Interviewer: What is the target?

Designer: A bacterial protein described as a threonine transporter, possibly just one domain of it.

Interviewer: Here is its sequence: MVAPMTPPLVFNGPVEMGLRSLILLLEAFPYGLDLQRLVVLDYLLVHSGDIANGPRSLHPPSPLRAGEVAIRRGLVEHGLHLYGCRGLIARQLDAEGIRYVAEEGAAALLDALSSNYVTGLRERAEWVIEKFGPLTDEEVETVLSETIGRWRTEFAVIEGEEATL

And the starting nanobody: EVQLVESGGGLVQAGGSLRLSCAASGSISPDNVLRWYRQAPGKQRELVASILINGTRYYVDSVKGRFTISRDNAENTLYLQMNSLKPEDTAVYYCWDQPPGSIFLGYWGQGTQVTVSS

Predicted complex (target, then binder):
């Protein structure tokens, strides 16, 4: 197998998506996050500049095209599986469904990573969890719909397939 | 240790109005997430309205256009103005305060009874 290119320009493969999810989960620890919340927070993690007073985005501006959210969800889910197999992310089942939690050893792994990119991700994860962690799904939807004009169109259509035409 | 005390509840006829107050023992910063919840007999507690980051306000659909959430930072007080009240609004109303830096922890008030007669 050919080694992956380094550095990738904007790389949303499942290995990187799993890393970004792990960073978010570590910041939320000991509380768990479900898949849909992780997909939303992952977007904000790398496009934080879309939010007023947010940190500069790590990724170039991204038009929210039809289908992009579903692709991101699949990649996040795959990344969660990969990191679950490595014992870094635990999957918890409760009355409200499936939540993901960082395993105890995850902090040591992240502390060993010293790149400017990973440092930037950790700083932005702190901001993302501080600002959005306390909010319900409906509250997050309301804030993002008021702030990111295309949010309602792209995310409502993908998630529900019942979005009003 | 923040204490929250609700007041302003009572008995009112359908179509009437009430204004609930929630006084906080500590300072309420602009960055707090502030909420009103309600719980009718035999039902789960439900979110009614929120003041969120950047001043965005959320309302559950059943109260949109009738209820208004607001705050007075100088008096450390959260309000819920309830207009056009319906019997379905009968519940104990609770305020909630989540200070910044408290990711999933917040403080509940003791509750105030609102009863709307038909």
């Amino acid at each position: 197998m050919v080694a992956p290119m380094t550095p990738p320009l904007v790389f949303n493969g499942p290995v990187e998506m799993g890393l970004r999810s792990l960073i978010l989960l570590l910041e939320a620890f000991p509380y768990g996050l479900d898949l849909q919340r992780l997909v939303v927070l992952d977007y904000l993690l790398v496009h934080s500049g879309d939010i007023a007073n947010g940190p500069r985005s790590l990724h170039p501006p991204s038009p929210l095209r039809a289908g992009e959210v579903a692709i991101r969800r699949g990649l996040v889910e795959h990344g969660l599986h990969l990191y679950g197999c490595r014992g870094l992310i635990a999957r918890q089942l409760d009355a409200e469904g499936i939540r993901y939690v960082a395993e105890e050893g995850a902090a040591a792994l992240l502390d060993a990573l010293s790149s400017n990119y990973v440092t930037g991700l950790r700083e932005r994860a702190e901001w993302v969890i501080e600002k959005f962690g306390p909010l319900t799904d409906e509250e997050v939807e309301t804030v993002l719909s008021e702030t990111i004009g295309r949010w309602r169109t792209e995310f409502a259509v993908i998630e529900g397939e019942e979005a009003t035409l | 240790e923040v204490q929250l005390v609700e007041s302003g509840g009572g008995l009112v006829q359908a179509g009437g109005s009430l204004r609930l107050s929630c006084a906080a023992s500590g300072s309420i910063s602009p960055d707090n997430v502030l909420r009103w919840y309600r719980q009718a007999p035999g039902k789960q507690r439900e979110l009614v309205a929120s003041i969120l980051i950047n001043g965005t306000r959320y309302y559950v659909d059943s109260v949109k256009g009738r209820f208004t959430i607001s705050r007075d930072n100088a008096e450390n007080t959260l309000y819920l103005q309830m207009n056009s009240l319906k019997p379905e609004d009968t519940a104990v109303y609770y305020c909630w305060d989540q200070p910044p830096g408290s990711i999933f922890l917040g403080y509940w008030g003791q509750g105030t009874q609102v009863t709307v007669s038909s």

Where do they meet?

Designer: Mainly along two helical stretches of the target, from Trp127 to Lys131 and from Glu138 to Glu146, and the loop between them, which holds Pro134 and Leu135. Numbering runs sequentially along each chain, with no antibody scheme. Every structure and binding effect here is a computed prediction, not a measurement.

Interviewer: Each mutant is compared with its parent, the best design so far, and edits always name binder residues. Tighter or looser binding after Asn54 to Gly, in CDR2?

Designer: Neither, really, by prediction, so the parent stays. Asn54 only grazes the target's Thr147, and glycine makes no lasting contact. In this parent there seems little to lose.

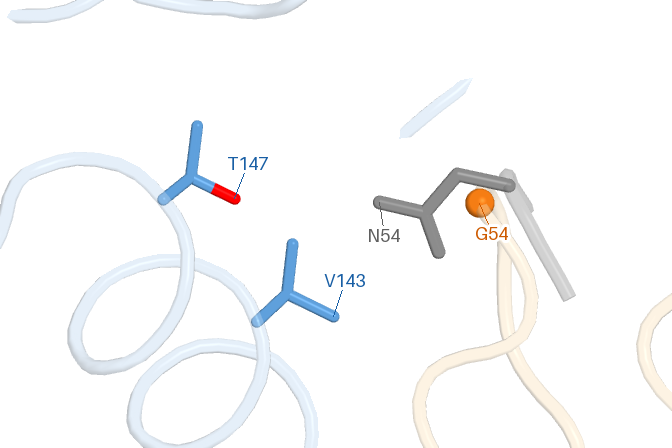
Asn54 to Gly near the target's Val143 and Thr147, with the old side chain gray, the new one orange and target residues blue. In every panel, a dashed line is a polar contact in that particular model; the text goes by what most predictions agree on, which may be fewer bonds.

Interviewer: Do Val33 to Leu in CDR1 and Ile103 to Pro in CDR3 together weaken or strengthen the association?

Designer: They're predicted to strengthen it, making this the parent. Valine rests on the target's Leu135, while the longer leucine reaches Pro134 too. Proline keeps isoleucine's contact with the target's Ile129. The binder's Gly101 also gains a backbone hydrogen bond to Glu130, and its Phe104 meets Ala28 and Ile129. Better nonpolar coverage or a stiffer loop could be responsible, but neither edit can be credited alone.

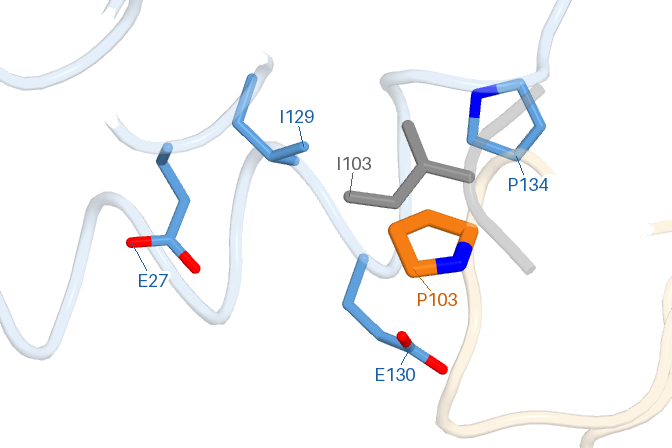
Ile103 to Pro, with the target's Glu27, Ile129, Glu130 and Pro134.

Interviewer: How would Gln98 to Lys, in CDR3, change the interaction?

Designer: It would strengthen it, the model says, and we carry it forward. Like glutamine, lysine lies against the target's Pro134, but its positive tip adds a salt bridge to Glu130. That pairing probably outweighs the binder's Pro103 losing touch with Ile129.

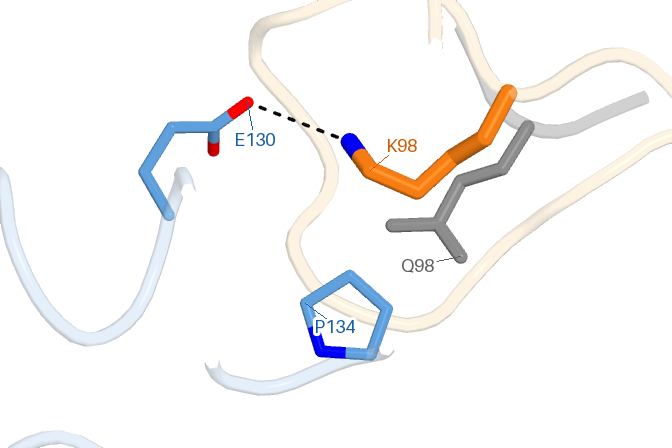
Gln98 to Lys, with the target's Glu130 and Pro134.

Interviewer: Tighter or looser after Gly101 to Val, in the same loop?

Designer: Looser, by prediction, so we keep glycine. Its backbone hydrogen bond to the target's Glu130 disappears, valine finds no replacement, and several CDR2 contacts go too. Glycine allows backbone angles that are difficult for other residues, which this bond may need.

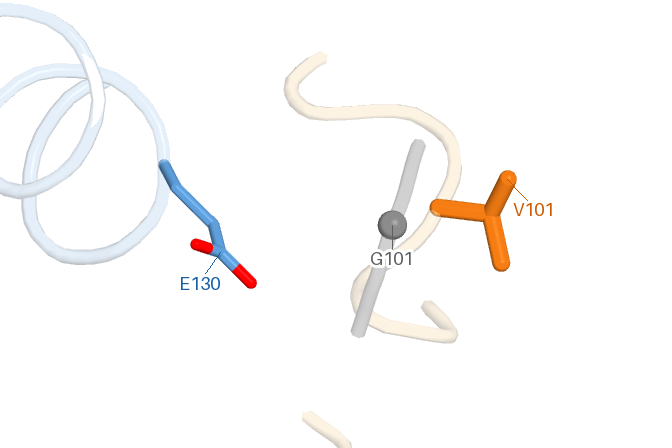
Gly101 to Val, with the target's Glu130.

Interviewer: Does pairing Asp31 to Glu in CDR1 with Phe104 to Tyr in CDR3 weaken or strengthen binding?

Designer: It weakens predicted binding, and the parent stays. Asp31 forms a salt bridge with the target's Lys131, which glutamate here only brushes. Phe104 covers the target's Tyr31, Ile129, Gly133 and Pro134, whereas tyrosine retains just Tyr31. CDR2 loses contacts as well. The added hydroxyl may suit that largely nonpolar patch poorly, though either edit could be responsible.

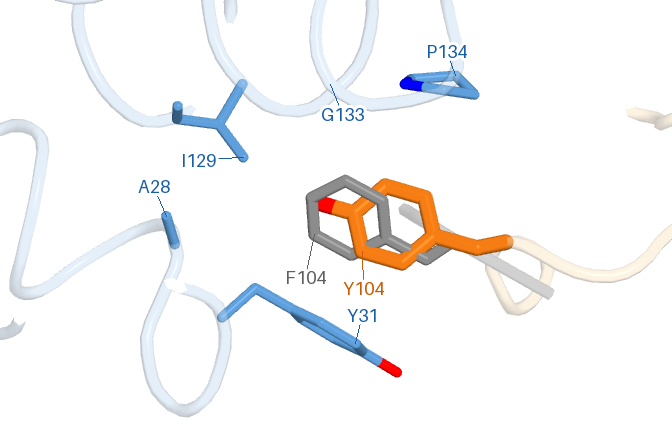
Phe104 to Tyr, with the target's Ala28, Tyr31, Ile129, Gly133 and Pro134.

Interviewer: How would Leu33 to Trp, with Leu52 to His in CDR2, change things?

Designer: They would greatly weaken modelled binding, so both are dropped. Leu33 sits against the target's Pro134 and Leu135, and Leu52 against Glu139 and Val143. The mutant can't be placed reliably, so its contacts are unknown. Rings may fit badly where these leucines sit.

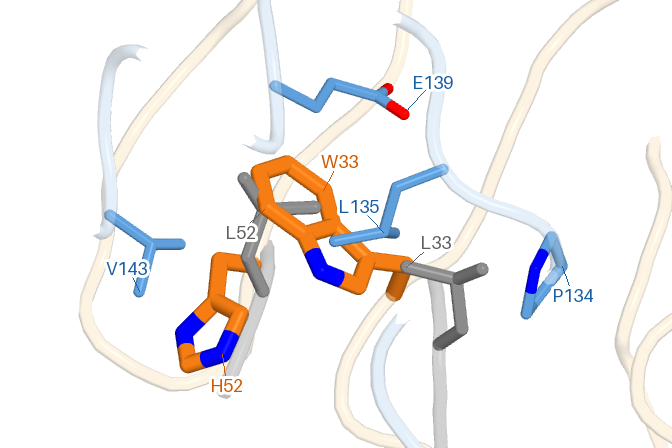
Leu33 to Trp and Leu52 to His, with the target's Pro134, Leu135, Glu139 and Val143.

Interviewer: Tighter or looser after Thr56 to Ile, in CDR2?

Designer: Tighter, as computed, and this becomes the parent. Threonine hydrogen-bonds to the target's Glu146, while isoleucine settles against both Glu146 and Val143. Covering nonpolar surface is apparently worth more here than a hydrogen bond that water could also supply.

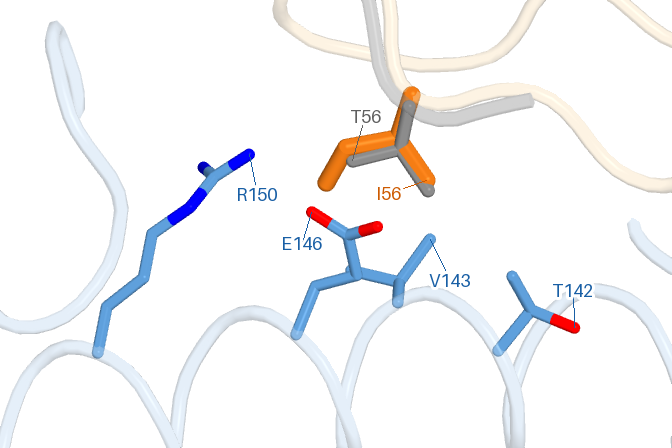
Thr56 to Ile, with the target's Thr142, Val143, Glu146 and Arg150.

Interviewer: Does Asn54 to Lys with Gly101 to Ala weaken or strengthen the association?

Designer: The prediction is that it weakens it, so neither stays. In this parent, Asn54 hydrogen-bonds to the target's Asn53 and the backbone of its Ala52. Lysine merely leans on Ala52. Alanine, like valine earlier, loses the backbone bond to the target's Glu130, and the binder's Lys98 loses its salt bridge. Small nonpolar gains in CDR3 evidently don't compensate, and both edits may contribute.

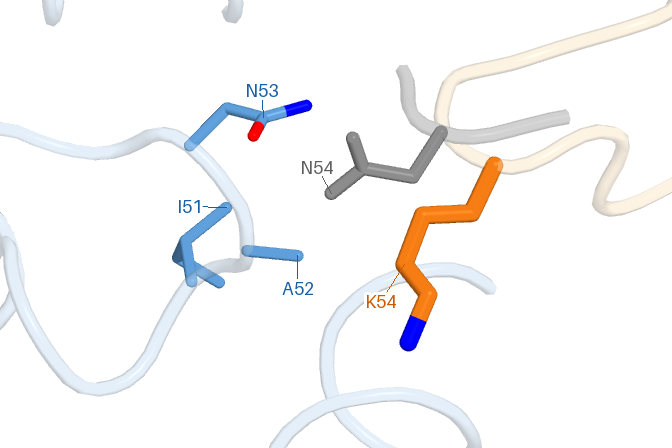
Asn54 to Lys, with the target's Ile51, Ala52 and Asn53.

Interviewer: How would Arg57 to Leu and Tyr58 to Phe, both in CDR2, change the interaction?

Designer: They likely wouldn't, going by the model, and the parent stands. Arginine and leucine alike only skim the target's Thr142. Phenylalanine lies against Glu138 and Glu139 as tyrosine does, suggesting the hydroxyl is dispensable.

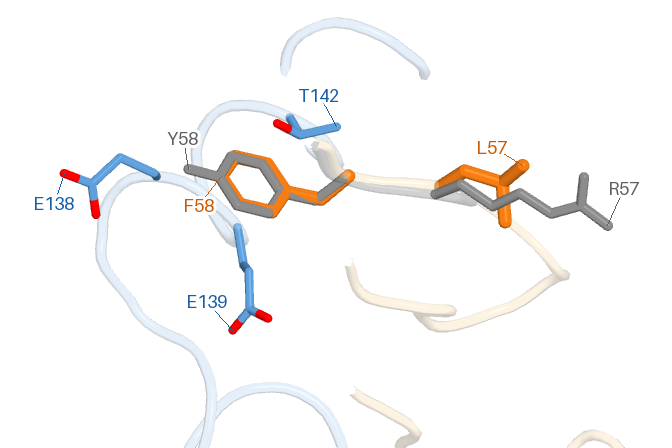
Tyr58 to Phe and Arg57 to Leu, with the target's Glu138, Glu139 and Thr142.

Interviewer: Tighter or looser after Leu52 to Ile?

Designer: Neither, in the prediction, so leucine remains. Isoleucine keeps the contacts with the target's Glu139 and Val143 and adds Leu135, without evident benefit. A nonpolar side chain of the same size seems to serve equally well.

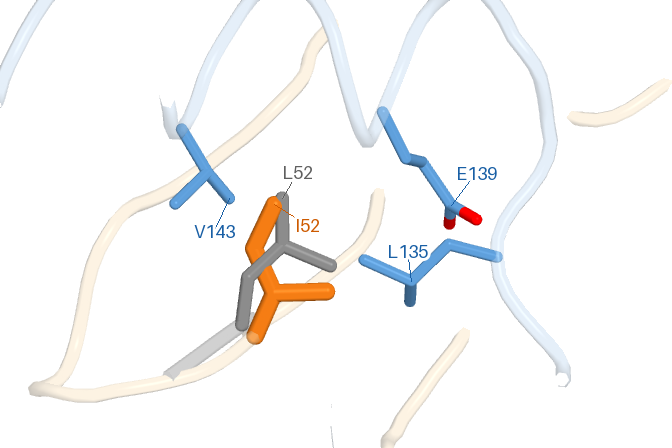
Leu52 to Ile, with the target's Leu135, Glu139 and Val143.

Interviewer: Does Leu52 to Tyr weaken or strengthen binding?

Designer: It's predicted to weaken it sharply, and is discarded. Tyrosine holds none of leucine's contacts, the nanobody sits differently, and the binder's Ile53 leaves the target's Lys131 and Val143. The ring is probably too large for the space.

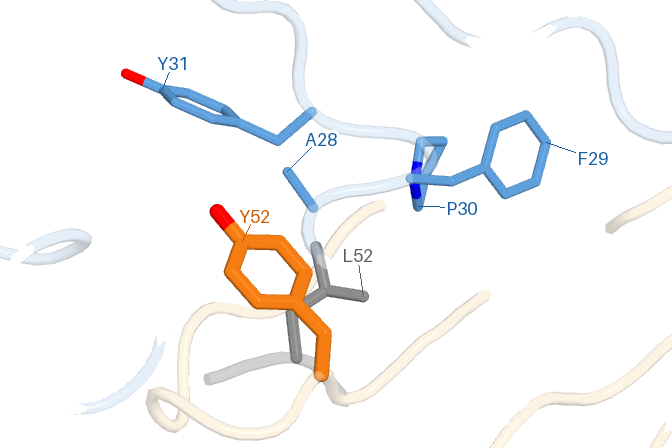
Leu52 to Tyr, with the old binder laid onto the new pose near the target's Ala28, Phe29, Pro30 and Tyr31.

Interviewer: How would Asn54 to Asp change the interaction?

Designer: It would be expected to weaken it, so asparagine stays. Aspartate loses the hydrogen bonds to the target's Ala52 and Asn53 and hardly reaches either. It has asparagine's shape but lacks the amide's hydrogen-bond donor, which may explain why. Glycine was tolerated here, but in a parent without those bonds.

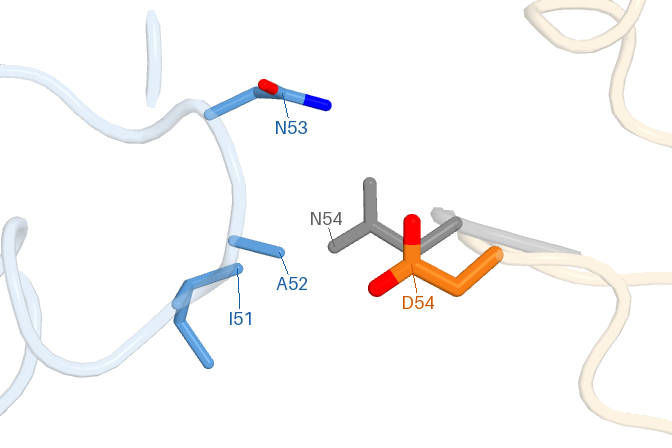
Asn54 to Asp, with the target's Ile51, Ala52 and Asn53.

Interviewer: Tighter or looser after Ile53 to Val, in CDR2?

Designer: Looser, as modelled, and we keep isoleucine. It spans the target's Ile51, Lys131 and Val143, while valine touches only Val143. One carbon fewer seems to leave it too short to bridge them.

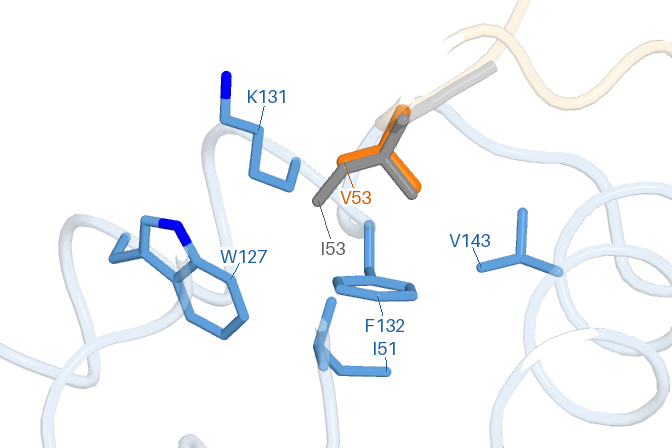
Ile53 to Val, with the target's Ile51, Trp127, Lys131, Phe132 and Val143.

Interviewer: Does Phe104 to Met with Leu105 to Glu, in CDR3, weaken or strengthen the association?

Designer: It does neither in the model, so the parent holds. Methionine keeps the target's Tyr31 and Gly133 but gives up Ile129 and Pro134. Glutamate hydrogen-bonds to that Tyr31, which leucine scarcely reaches. A loss and a gain may be cancelling.

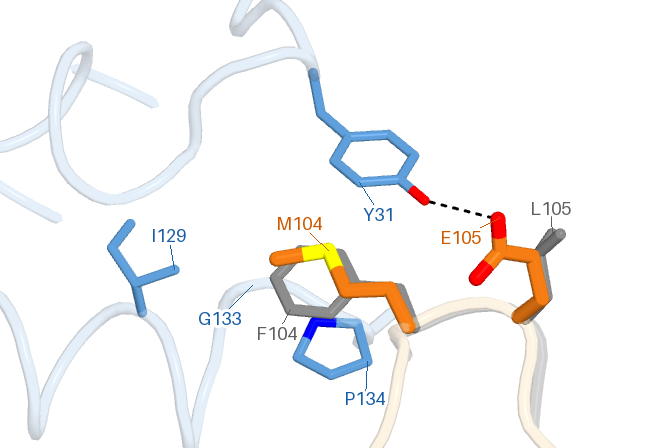
Phe104 to Met and Leu105 to Glu, with the target's Tyr31, Ile129, Gly133 and Pro134.

Interviewer: How would Asp31 to Glu with Leu105 to Met change binding?

Designer: Probably not at all, by prediction, and neither is adopted. Glutamate preserves the salt bridge to the target's Lys131 this time, and methionine loses only leucine's faint contact with the target's Tyr31. That casts suspicion on Phe104 to Tyr in the earlier pair, without proving it.

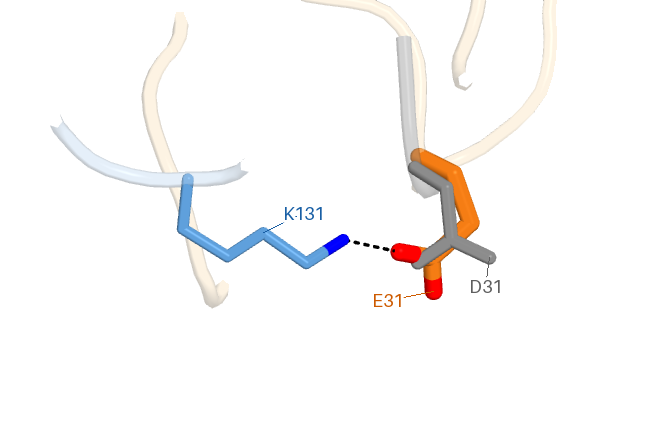
Asp31 to Glu, with the target's Lys131.

Interviewer: Tighter or looser after Ile53 to Thr plus Ile56 to Val?

Designer: Much looser, the model says, so both isoleucines stay. They share the target's Val143, but neither replacement holds any lasting contact. The nanobody moves, and the binder's Leu52 and Asn54 lose contacts too. Shrinking both side chains and making one polar plausibly undoes a nonpolar cluster, though their shares are unclear.

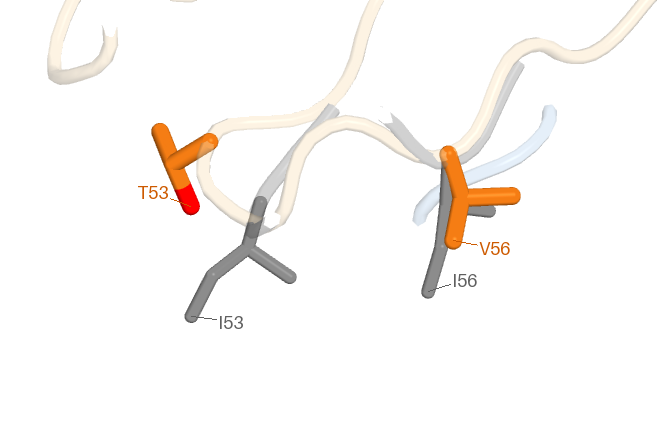
Ile53 to Thr and Ile56 to Val, with the old binder laid onto the new pose and no target residue close enough to draw.

Interviewer: Does Pro100 to Tyr, in CDR3, weaken or strengthen binding?

Designer: Neither, as computed, leaving the parent in place. Tyrosine lies against the target's Glu130, which proline only grazes. The binder's Pro103 and Phe104 gain contacts while its Ser50 loses some contact with Glu139. The contacts don't explain why the gains bring no benefit.

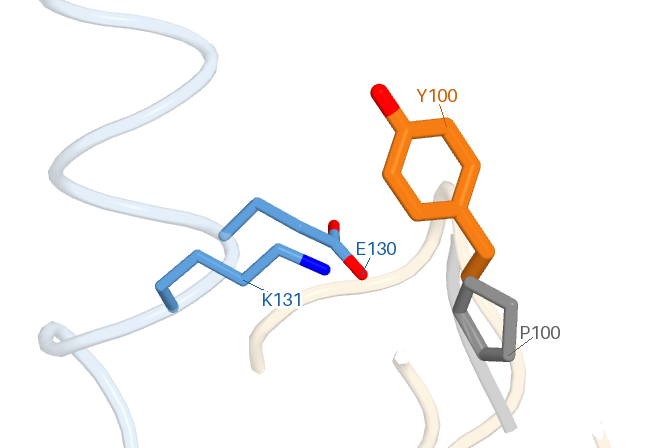
Pro100 to Tyr, with the target's Glu130 and Lys131.

Interviewer: How would Leu52 to Trp change the interaction?

Designer: It would severely weaken predicted binding, and leucine stays. No trustworthy arrangement emerges for this mutant. As with tyrosine, I suspect the ring can't fit where leucine meets the target's Glu139 and Val143.

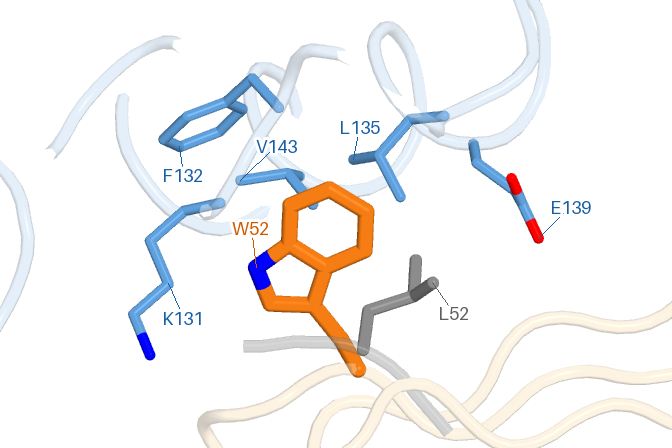
Leu52 to Trp, with the mutant laid onto the parent's pose beside the target's Lys131, Phe132, Leu135, Glu139 and Val143.

Interviewer: Which design is best overall?

Designer: The one carrying Val33 to Leu, Thr56 to Ile, Gln98 to Lys and Ile103 to Pro. Its predicted binding is far better than the starting design's, and its interface is modelled with confidence. Its sequence is: EVQLVESGGGLVQAGGSLRLSCAASGSISPDNLLRWYRQAPGKQRELVASILINGIRYYVDSVKGRFTISRDNAENTLYLQMNSLKPEDTAVYYCWDKPPGSPFLGYWGQGTQVTVSS

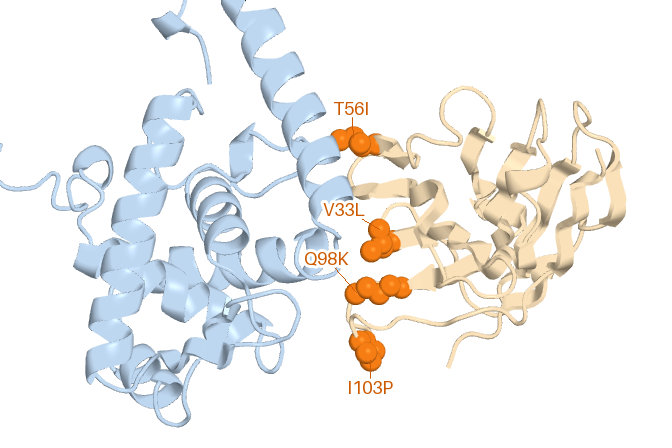
The final complex, with the target pale blue, the binder pale orange and side chains that differ from the start as orange spheres.

Interviewer: So what does this target want from a binder?

Designer: The predictions favor an aliphatic cluster around the target's Val143, with leucine or isoleucine at binder position 52 and isoleucines at 53 and 56. Nearby, the binder's Leu33 and Phe104 cover the loop around the target's Pro134, and a ring at binder position 58 lies along Glu138 and Glu139.

They also favor matched polar groups: lysine at binder position 98 and the backbone of Gly101 for the target's Glu130, an acid at 31 for its Lys131, and asparagine at 54 for its Ala52 and Asn53. The binder's Arg35, Leu47 and Ser50 meet the target's Glu139, though no edit tests them.

In the binder, they argue against bulky rings at 52, a shorter side chain at 53, a charge at 54, replacing Gly101 and, less certainly, tyrosine at 104.